User: My target is a helix-turn-helix domain-containing protein from Ligilactobacillus ruminis: MLNLNELKAERIRRGYSVEGLAQKMGHRKDWIYRRESGQATLGAYEFIEICQAMGCTEEETFSLFARLSHNWDKKGEDNLIHQ

The starting nanobody is: QVQLQESGGGLVMTGGSLRLSCAVSGRYLGFFSFAWFRQAPGKEREFVSGMQVAGGRTYSADSVKDRFTISRDKTKNTVYLQMNSLKPEDTAVYYCAAVLLGPGSSIPRESDLDYWGQGTQVTVSS

The two are predicted to dock like this:
């Protein structure tokens, strides 16, 4: 189960509106909103592309994914997932 | 899409060594976890060794963990399985497999991997 509020929080922290980020990515204005709200499925490729559009580094992308998924390791030593 | 192609299989004597290669092509290769699985005749496919996307942490099945080492060369987009001290029970078809981002710290199940190579035969003779 994905914690989509972590994606929303990161977008807001980086200063992007849902419509602005969607347009930056070349999508319809509601594209980000639908994925943040769970109205559309957020796939792994889509997650990475959103992170790239927000200017996330690889490390930041892995860290955000760990918070969304609760099951993903970061750097092999720190694990933010429930075990 | 990601494509995987194994190579380096063959016939080797007991006690010998072999290095398998998995050539990887596609997008976002830095965000993939990789694993080696193997399937002996009449048996289910089983996990051998895997590498997590984040931090490069590796796991190996108990039966191989002091003999087999998974590694990756990002400049060549190639994943390796170094197999040492080979035994007849290591005879199998070896598969390279991958998933985008991947499961956390757990040993991956076969169903956790989305992309599979065609396999390469390893035969260990006495």
């Amino acid at each position: 189960m994905l914690n989509l509020n972590e994606l929303k929080a990161e977008r807001i922290r980086r200063g992007y509106s849902v419509e602005g980020l969607a347009q930056k990515m070349g999508h319809r204005k509601d594209w980000i909103y639908r994925r943040e709200s769970g109205q559309a499925t957020l796939g792994a490729y889509e997650f990475i592309e959103i992170c790239q559009a927000m200017g996330c580094t690889e490390e930041e992308t892995f860290s955000l994914f760990a918070r969304l998924s609760h099951n993903w390791d970061k750097k092999g030593e720190d694990n933010l997932i429930h075990q | 899409q990601v494509q995987l192609q194994e190579s380096g299989g063959g016939l080797v004597m007991t006690g010998g060594s072999l290095r398998l290669s998995c050539a990887v092509s596609g997008r976002y290769l830095g965000f993939f976890s990789f694993a080696w699985f193997r399937q002996a005749p009449g048996k289910e496919r089983e996990f051998v060794s895997g590498m997590q996307v984040a931090g490069g942490r590796t796991y190996s099945a108990d039966s191989v963990k002091d003999r087999f080492t998974i590694s990756r060369d990002k400049t060549k987009n190639t994943v390796y399985l170094q197999m040492n001290s080979l035994k007849p029970e290591d005879t199998a078809v070896y598969y390279c497999a991958a998933v985008l981002l991947g499961p956390g710290s757990s040993i991956p199940r076969e169903s956790d991997l989305d992309y599979w190579g065609q396999g390469t035969q390893v035969t260990v003779s006495s």

Where do they meet?

Model: Mainly on target helices spanning A44 to F65, numbering each chain sequentially. Binder Y28 and F31 in CDR1, V53 in CDR2, and L100 and L101 in CDR3 cover this largely hydrophobic patch, while binder R27 pairs with target E49. All structures and binding changes here are computed, not measured.

User: Which binds more strongly, the start or a mutant with G30→I, Q52→L and L100→Y?

Model: Binder G30 grazes target E58 and F62, binder Q52 has no steady contact, and L100 rests against target A44, Y45 and I48. The start is predicted to be far stronger. The mutant has no reliable pose; bulk at 30 or 100 may crowd the interface.

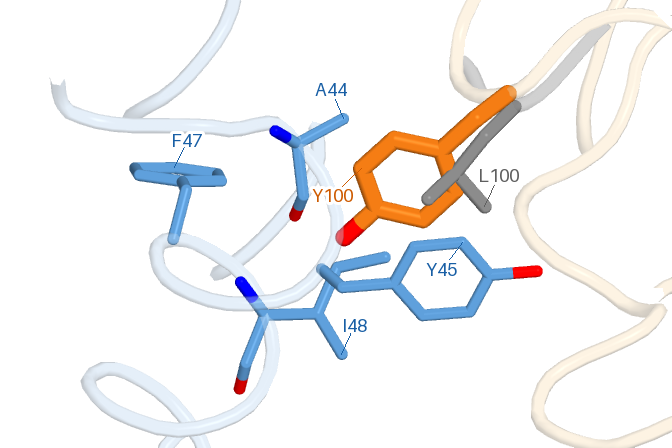
L100→Y, old side chain gray and new orange, with target A44, Y45, F47 and I48 in blue. Each close-up shows one of several predicted models, with close polar atoms joined by dashes; a bond that most other predictions lack is treated as absent in the text.

User: Say we introduce G102→R and Y115→L in CDR3. Gain, loss or no real change?

Model: G102 brushes target F65 and W72, and Y115 brushes target Y45. A predicted loss. R102 still grazes F65, but L115 loses contact and the shifted binder gives up S105's backbone hydrogen bond to target D73. The loop may need glycine's flexibility.

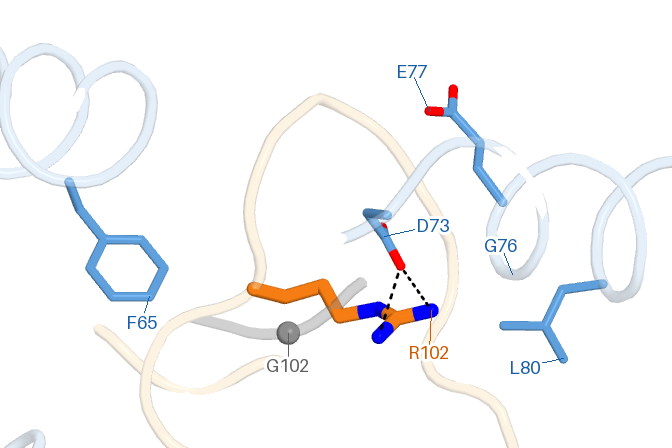
G102→R with target F65, D73 and G76.

User: What is the net effect of binder Q52→K?

Model: This CDR2 glutamine has no steady partner. No net effect is predicted. The pose shifts, but lysine finds no partner either.

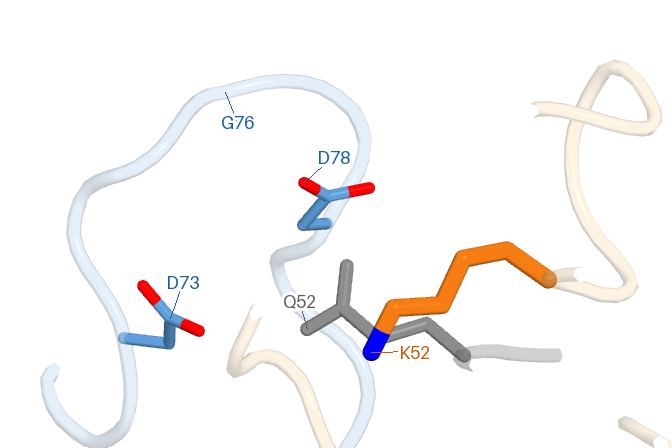
Q52→K with target D73, G76 and D78.

User: What do G55→R and S105→R do to binding?

Model: G55 in CDR2 makes no lasting contact; S105's backbone bonds to target D73. Predicted binding strengthens, making this the working design. R55 lies against target W72 and forms a salt bridge with D73, R105 hydrogen-bonds to target G76's backbone, and binder V99 meets target H82. Long, positive side chains plausibly suit this stretch's acidic and backbone oxygens, though either mutation could be responsible.

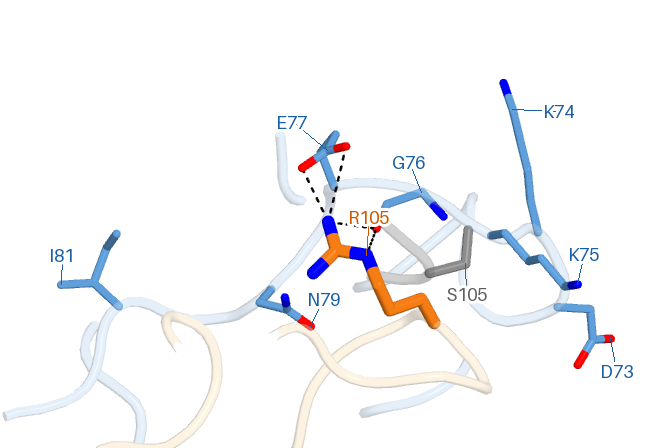
S105→R with target D73, G76 and E77.

User: How does V99→Y with D112→T rank against the working design?

Model: In CDR3, V99 contacts target H82, and D112 skims target N79 and H82. The working design is predicted to be stronger. Neither replacement holds a contact, and binder A54 and R55 slip off target W72, probably outweighing new packing between binder Y28 and target E49.

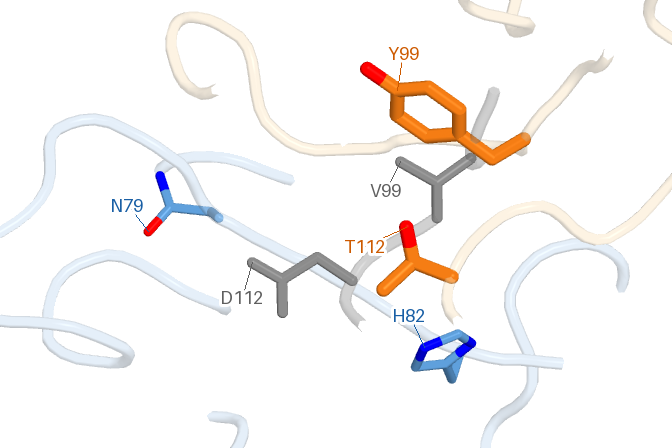
V99→Y and D112→T with target N79 and H82.

User: Suppose we make A54→P, L100→I and S106→Y. Gain, loss or neither?

Model: A54 touches target F62, F65 and W72, L100 now touches target A44 and Y45, and S106 is unengaged. A predicted gain, and all three carry forward. In a shifted pose, I100 adds target I48 and Y106 meets target N79, although P54 keeps only F62 and binder R55 leaves W72. Isoleucine may fit better, or proline may stiffen CDR2; their shares cannot be separated.

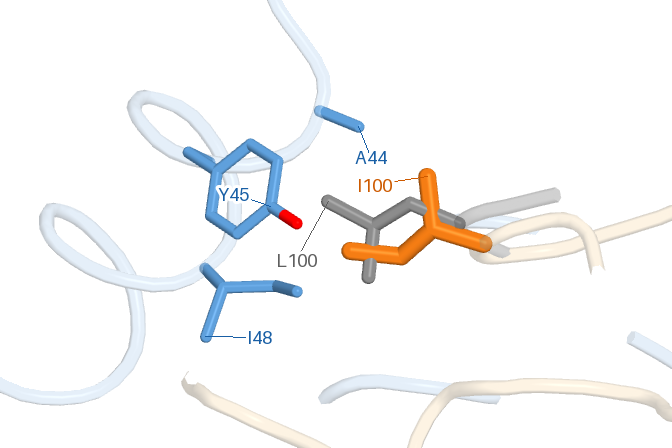
L100→I with target A44, Y45 and I48.

User: What is the net result of L113→Y and Y115→W?

Model: L113 in CDR3 has no stable contact, and Y115 just reaches target Y45. No net change is expected. Binder Q1 loses its contacts with Y45, and the larger rings stay peripheral, apparently adding little.

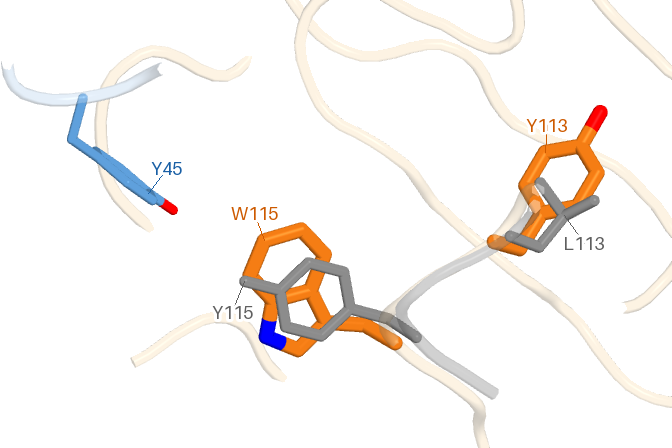
L113→Y and Y115→W with target Y45.

User: What follows from Y28→I, G30→D and F31→P?

Model: Y28 lies across target Y45, I48, E49 and Q52, hydrogen-bonding to E49. F31 nestles among target I48, E58, T61 and F62, with G30 grazing E58 and F62. Predicted binding becomes far weaker, with no dependable pose. Losing both rings probably strips away packing, and aspartate may repel E58.

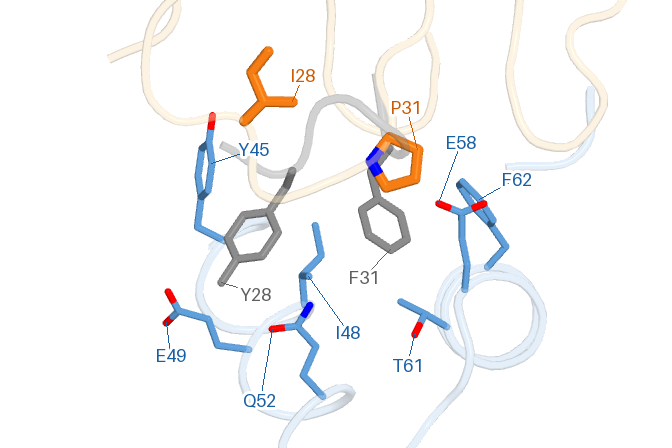
Y28→I and F31→P with target Y45, I48, E49 and F62.

User: Which is stronger, the working design or its Q52→S, Y115→W mutant?

Model: Binder Q52 remains unengaged, and Y115 skims target Y45. They look equivalent in the predictions. S52 finds no partner; W115 settles against Y45 as binder Q1 leaves it, possibly an even trade.

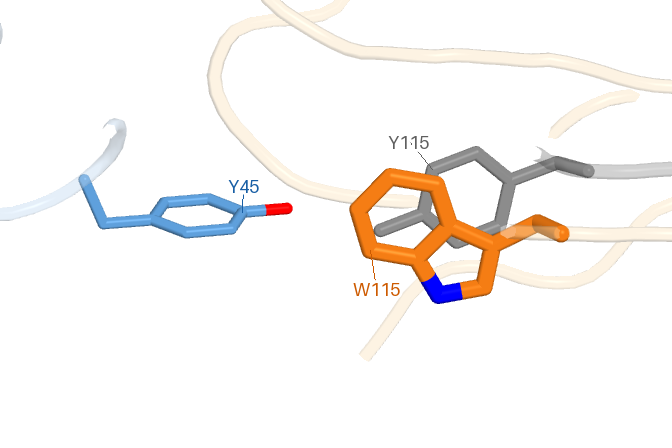
Y115→W with target Y45.

User: Say we put in D112→E. Gain, loss or no change?

Model: D112 now has no steady target contact. No real change is predicted. The pose shifts and binder Q1 loses its hydrogen bond to target Y45, but glutamate keeps the charge and stays unpaired, which may explain the indifference.

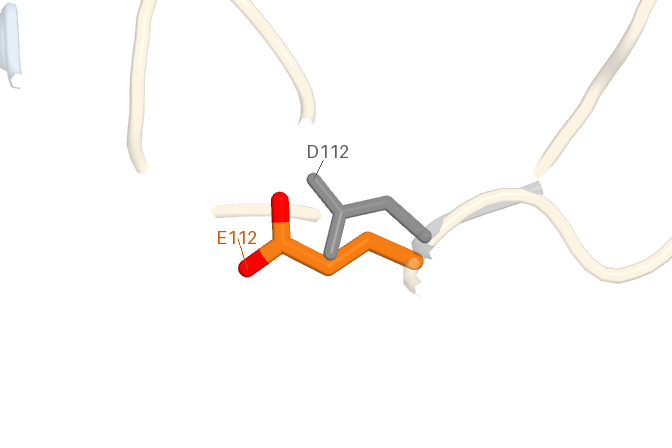
D112→E, with no target residue close enough to draw.

User: What is the overall effect of Y28→F, G30→S and F31→N?

Model: Y28 and F31 both contact target I48, Y28 bonds to target E49, and G30 skims target E58 and F62. A large predicted loss, without a trustworthy pose. Phenylalanine lacks the hydrogen-bonding hydroxyl, and small, polar asparagine probably cannot replace a packed ring.

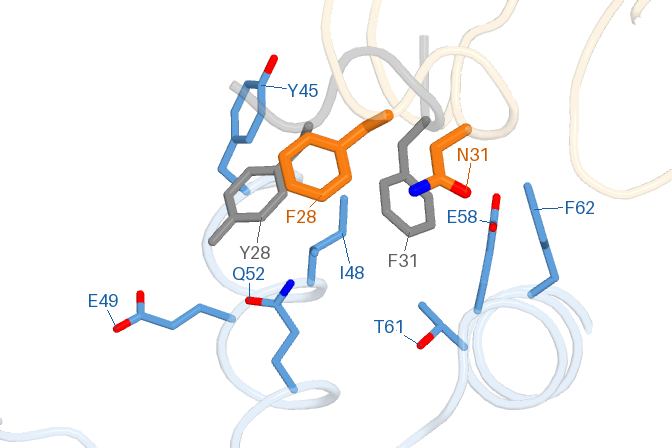
Y28→F and F31→N with target I48, E49, E58 and F62.

User: How does binding respond to F31→N, V53→L and P54→R?

Model: All three originals touch target F62, with F31 also on target I48, E58 and T61. Modelled binding becomes far weaker. L53 and R54 keep F62, but N31 retains only I48. New salt bridges, from binder R54 to target D73 and binder K74 to target E58, apparently cannot repay the lost packing.

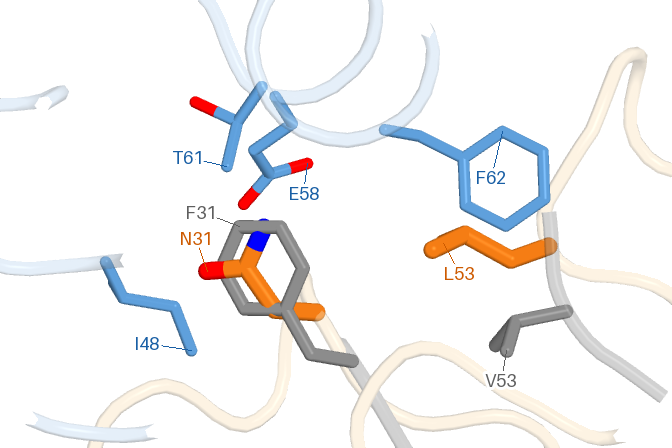
F31→N and V53→L with target I48, E58, T61 and F62.

User: Rank L101→P with Y106→N against the working design.

Model: L101 sits among target A44, I48, F62 and F65, and Y106 against target N79. The working design is predicted to be far stronger. The mutant cannot be placed reliably; proline may both remove central hydrophobic contacts and distort CDR3.

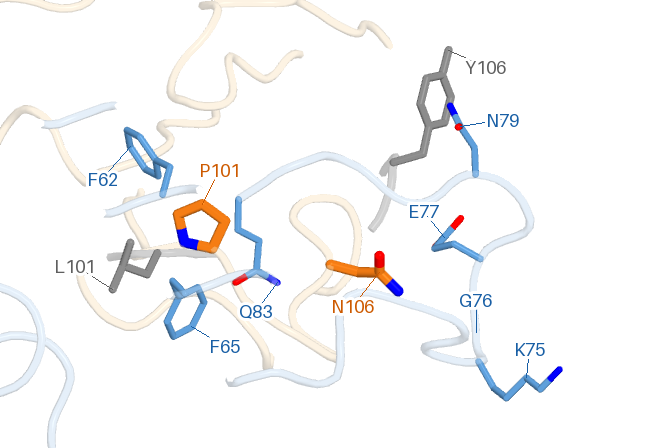
L101→P and Y106→N with target F62, F65 and N79.

User: Suppose we make R55→Y. Gain, loss or neither?

Model: R55 no longer has a steady partner in the working design. Neither, by prediction. Tyrosine also finds none, suggesting this position contributes little here.

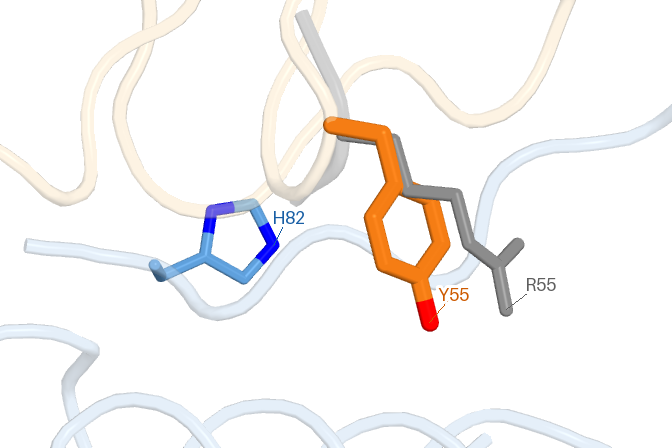
R55→Y with target H82.

User: What is the net effect of F31→N, Y59→F and I107→V?

Model: F31 contacts target I48, E58, T61 and F62, whereas Y59 in CDR2 and I107 in CDR3 have no lasting contacts. A large net loss is predicted, and no convincing pose emerges. F31→N is the likeliest cause, since every mutant carrying it fares badly, though it never appears alone.

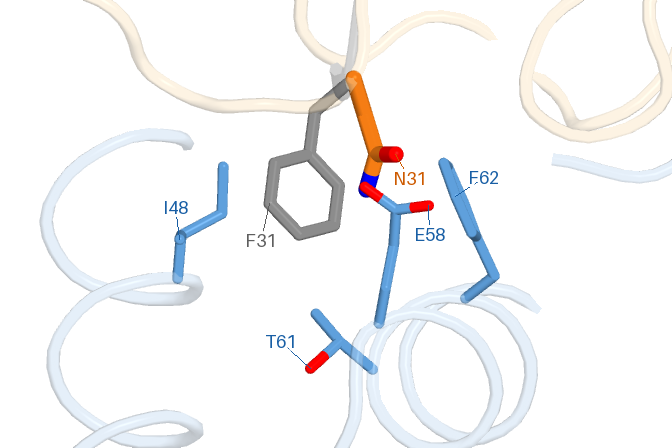
F31→N with target I48, E58, T61 and F62.

User: What consequence do P54→N and I107→Y have?

Model: P54 leans on target F62; I107 is unengaged. Predicted binding weakens. N54 still meets F62, Y107 finds nothing, and the shifted pose loses binder Q1's hydrogen bond to target Y45. That bond also disappears in neutral mutants, so the contacts leave this unexplained.

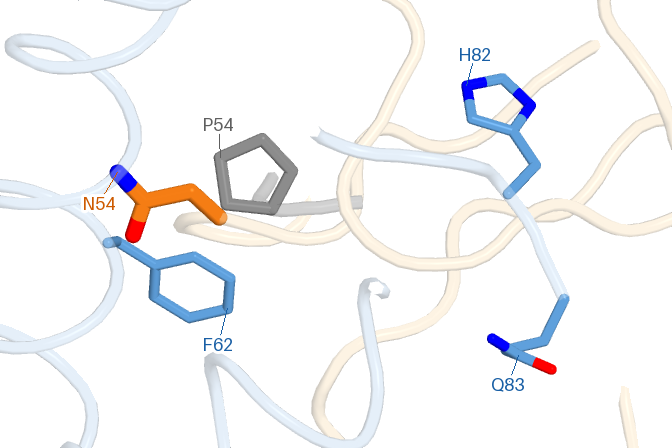
P54→N with target F62, H82 and Q83.

User: Which binds more strongly, F31→Y or the working design?

Model: F31 sits among target I48, E58, T61 and F62. The two are predicted to be equivalent. Tyrosine keeps all those contacts, although binder Q1 leaves target Y45, suggesting the aromatic ring is what matters.

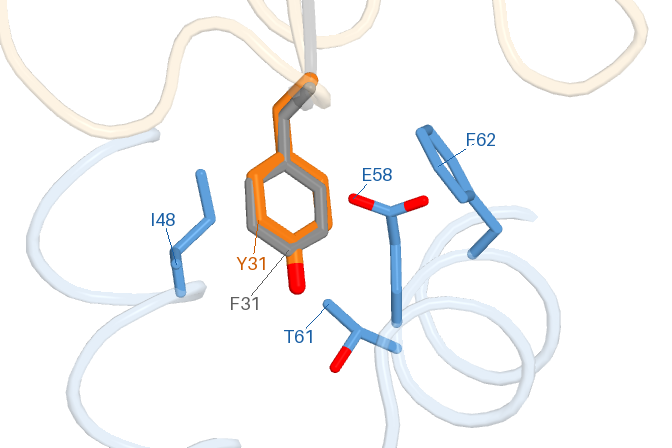
F31→Y with target I48, E58, T61 and F62.

User: Say we introduce D114→S. Gain, loss or no real change?

Model: D114 in CDR3 has no steady target contact. A predicted gain, so this becomes the working design. The pose shifts, S114 grazes target Q83, and binder Q1 leaves target Y45. These contacts hardly explain it; shedding a negative charge near the target's C-terminus might help.

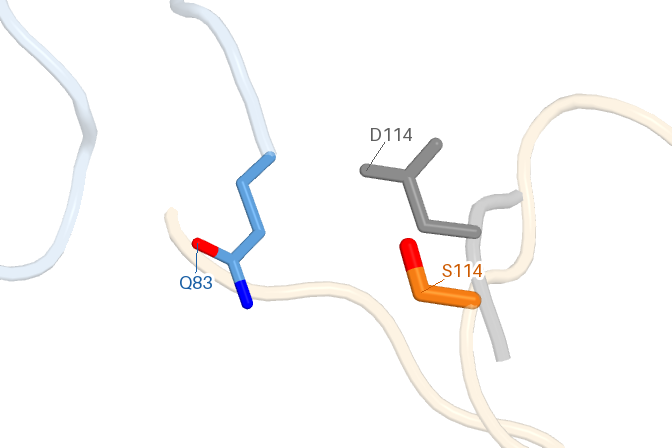
D114→S with target Q83.

User: Which design is best overall?

Model: The one carrying A54→P, G55→R, L100→I, S105→R, S106→Y and D114→S, which has a confidently modelled interface and is predicted to bind far better than the start: QVQLQESGGGLVMTGGSLRLSCAVSGRYLGFFSFAWFRQAPGKEREFVSGMQVPRGRTYSADSVKDRFTISRDKTKNTVYLQMNSLKPEDTAVYYCAAVILGPGRYIPRESDLSYWGQGTQVTVSS

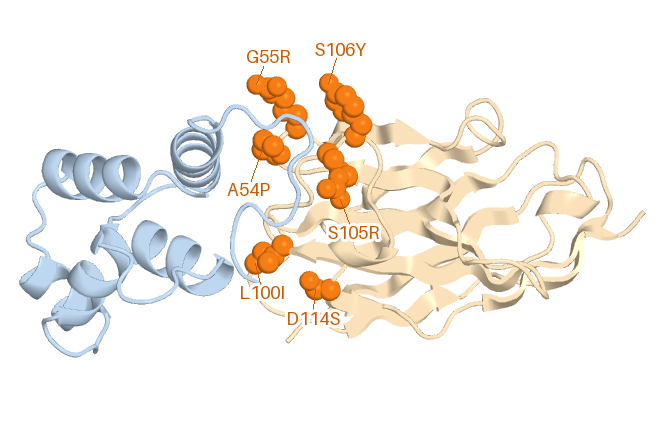
The final complex, target pale blue and binder pale orange, with side chains that differ from the start as orange spheres.

User: What does this target want from a binder?

Model: The predictions favor hydrophobic coverage of target A44, Y45, I48, F62 and F65. On the binder, that means tyrosine at 28, phenylalanine or tyrosine at 31, compact nonpolar V53 and P54, and aliphatic I100 and L101. Binder R27 adds a salt bridge to target E49, and Y28 hydrogen-bonds to target E49 and Q52.

They also favor serine over aspartate at binder 114. Binder R55, R105 and Y106 arrive in improved mutants but are not among the final design's firm contacts, and the substitutions at binder 52, 112 and 55 made singly change little. Avoid asparagine or proline at 31, proline at 101, and added bulk at 30 and 100, remembering that each of these warnings is inferred from combined mutations.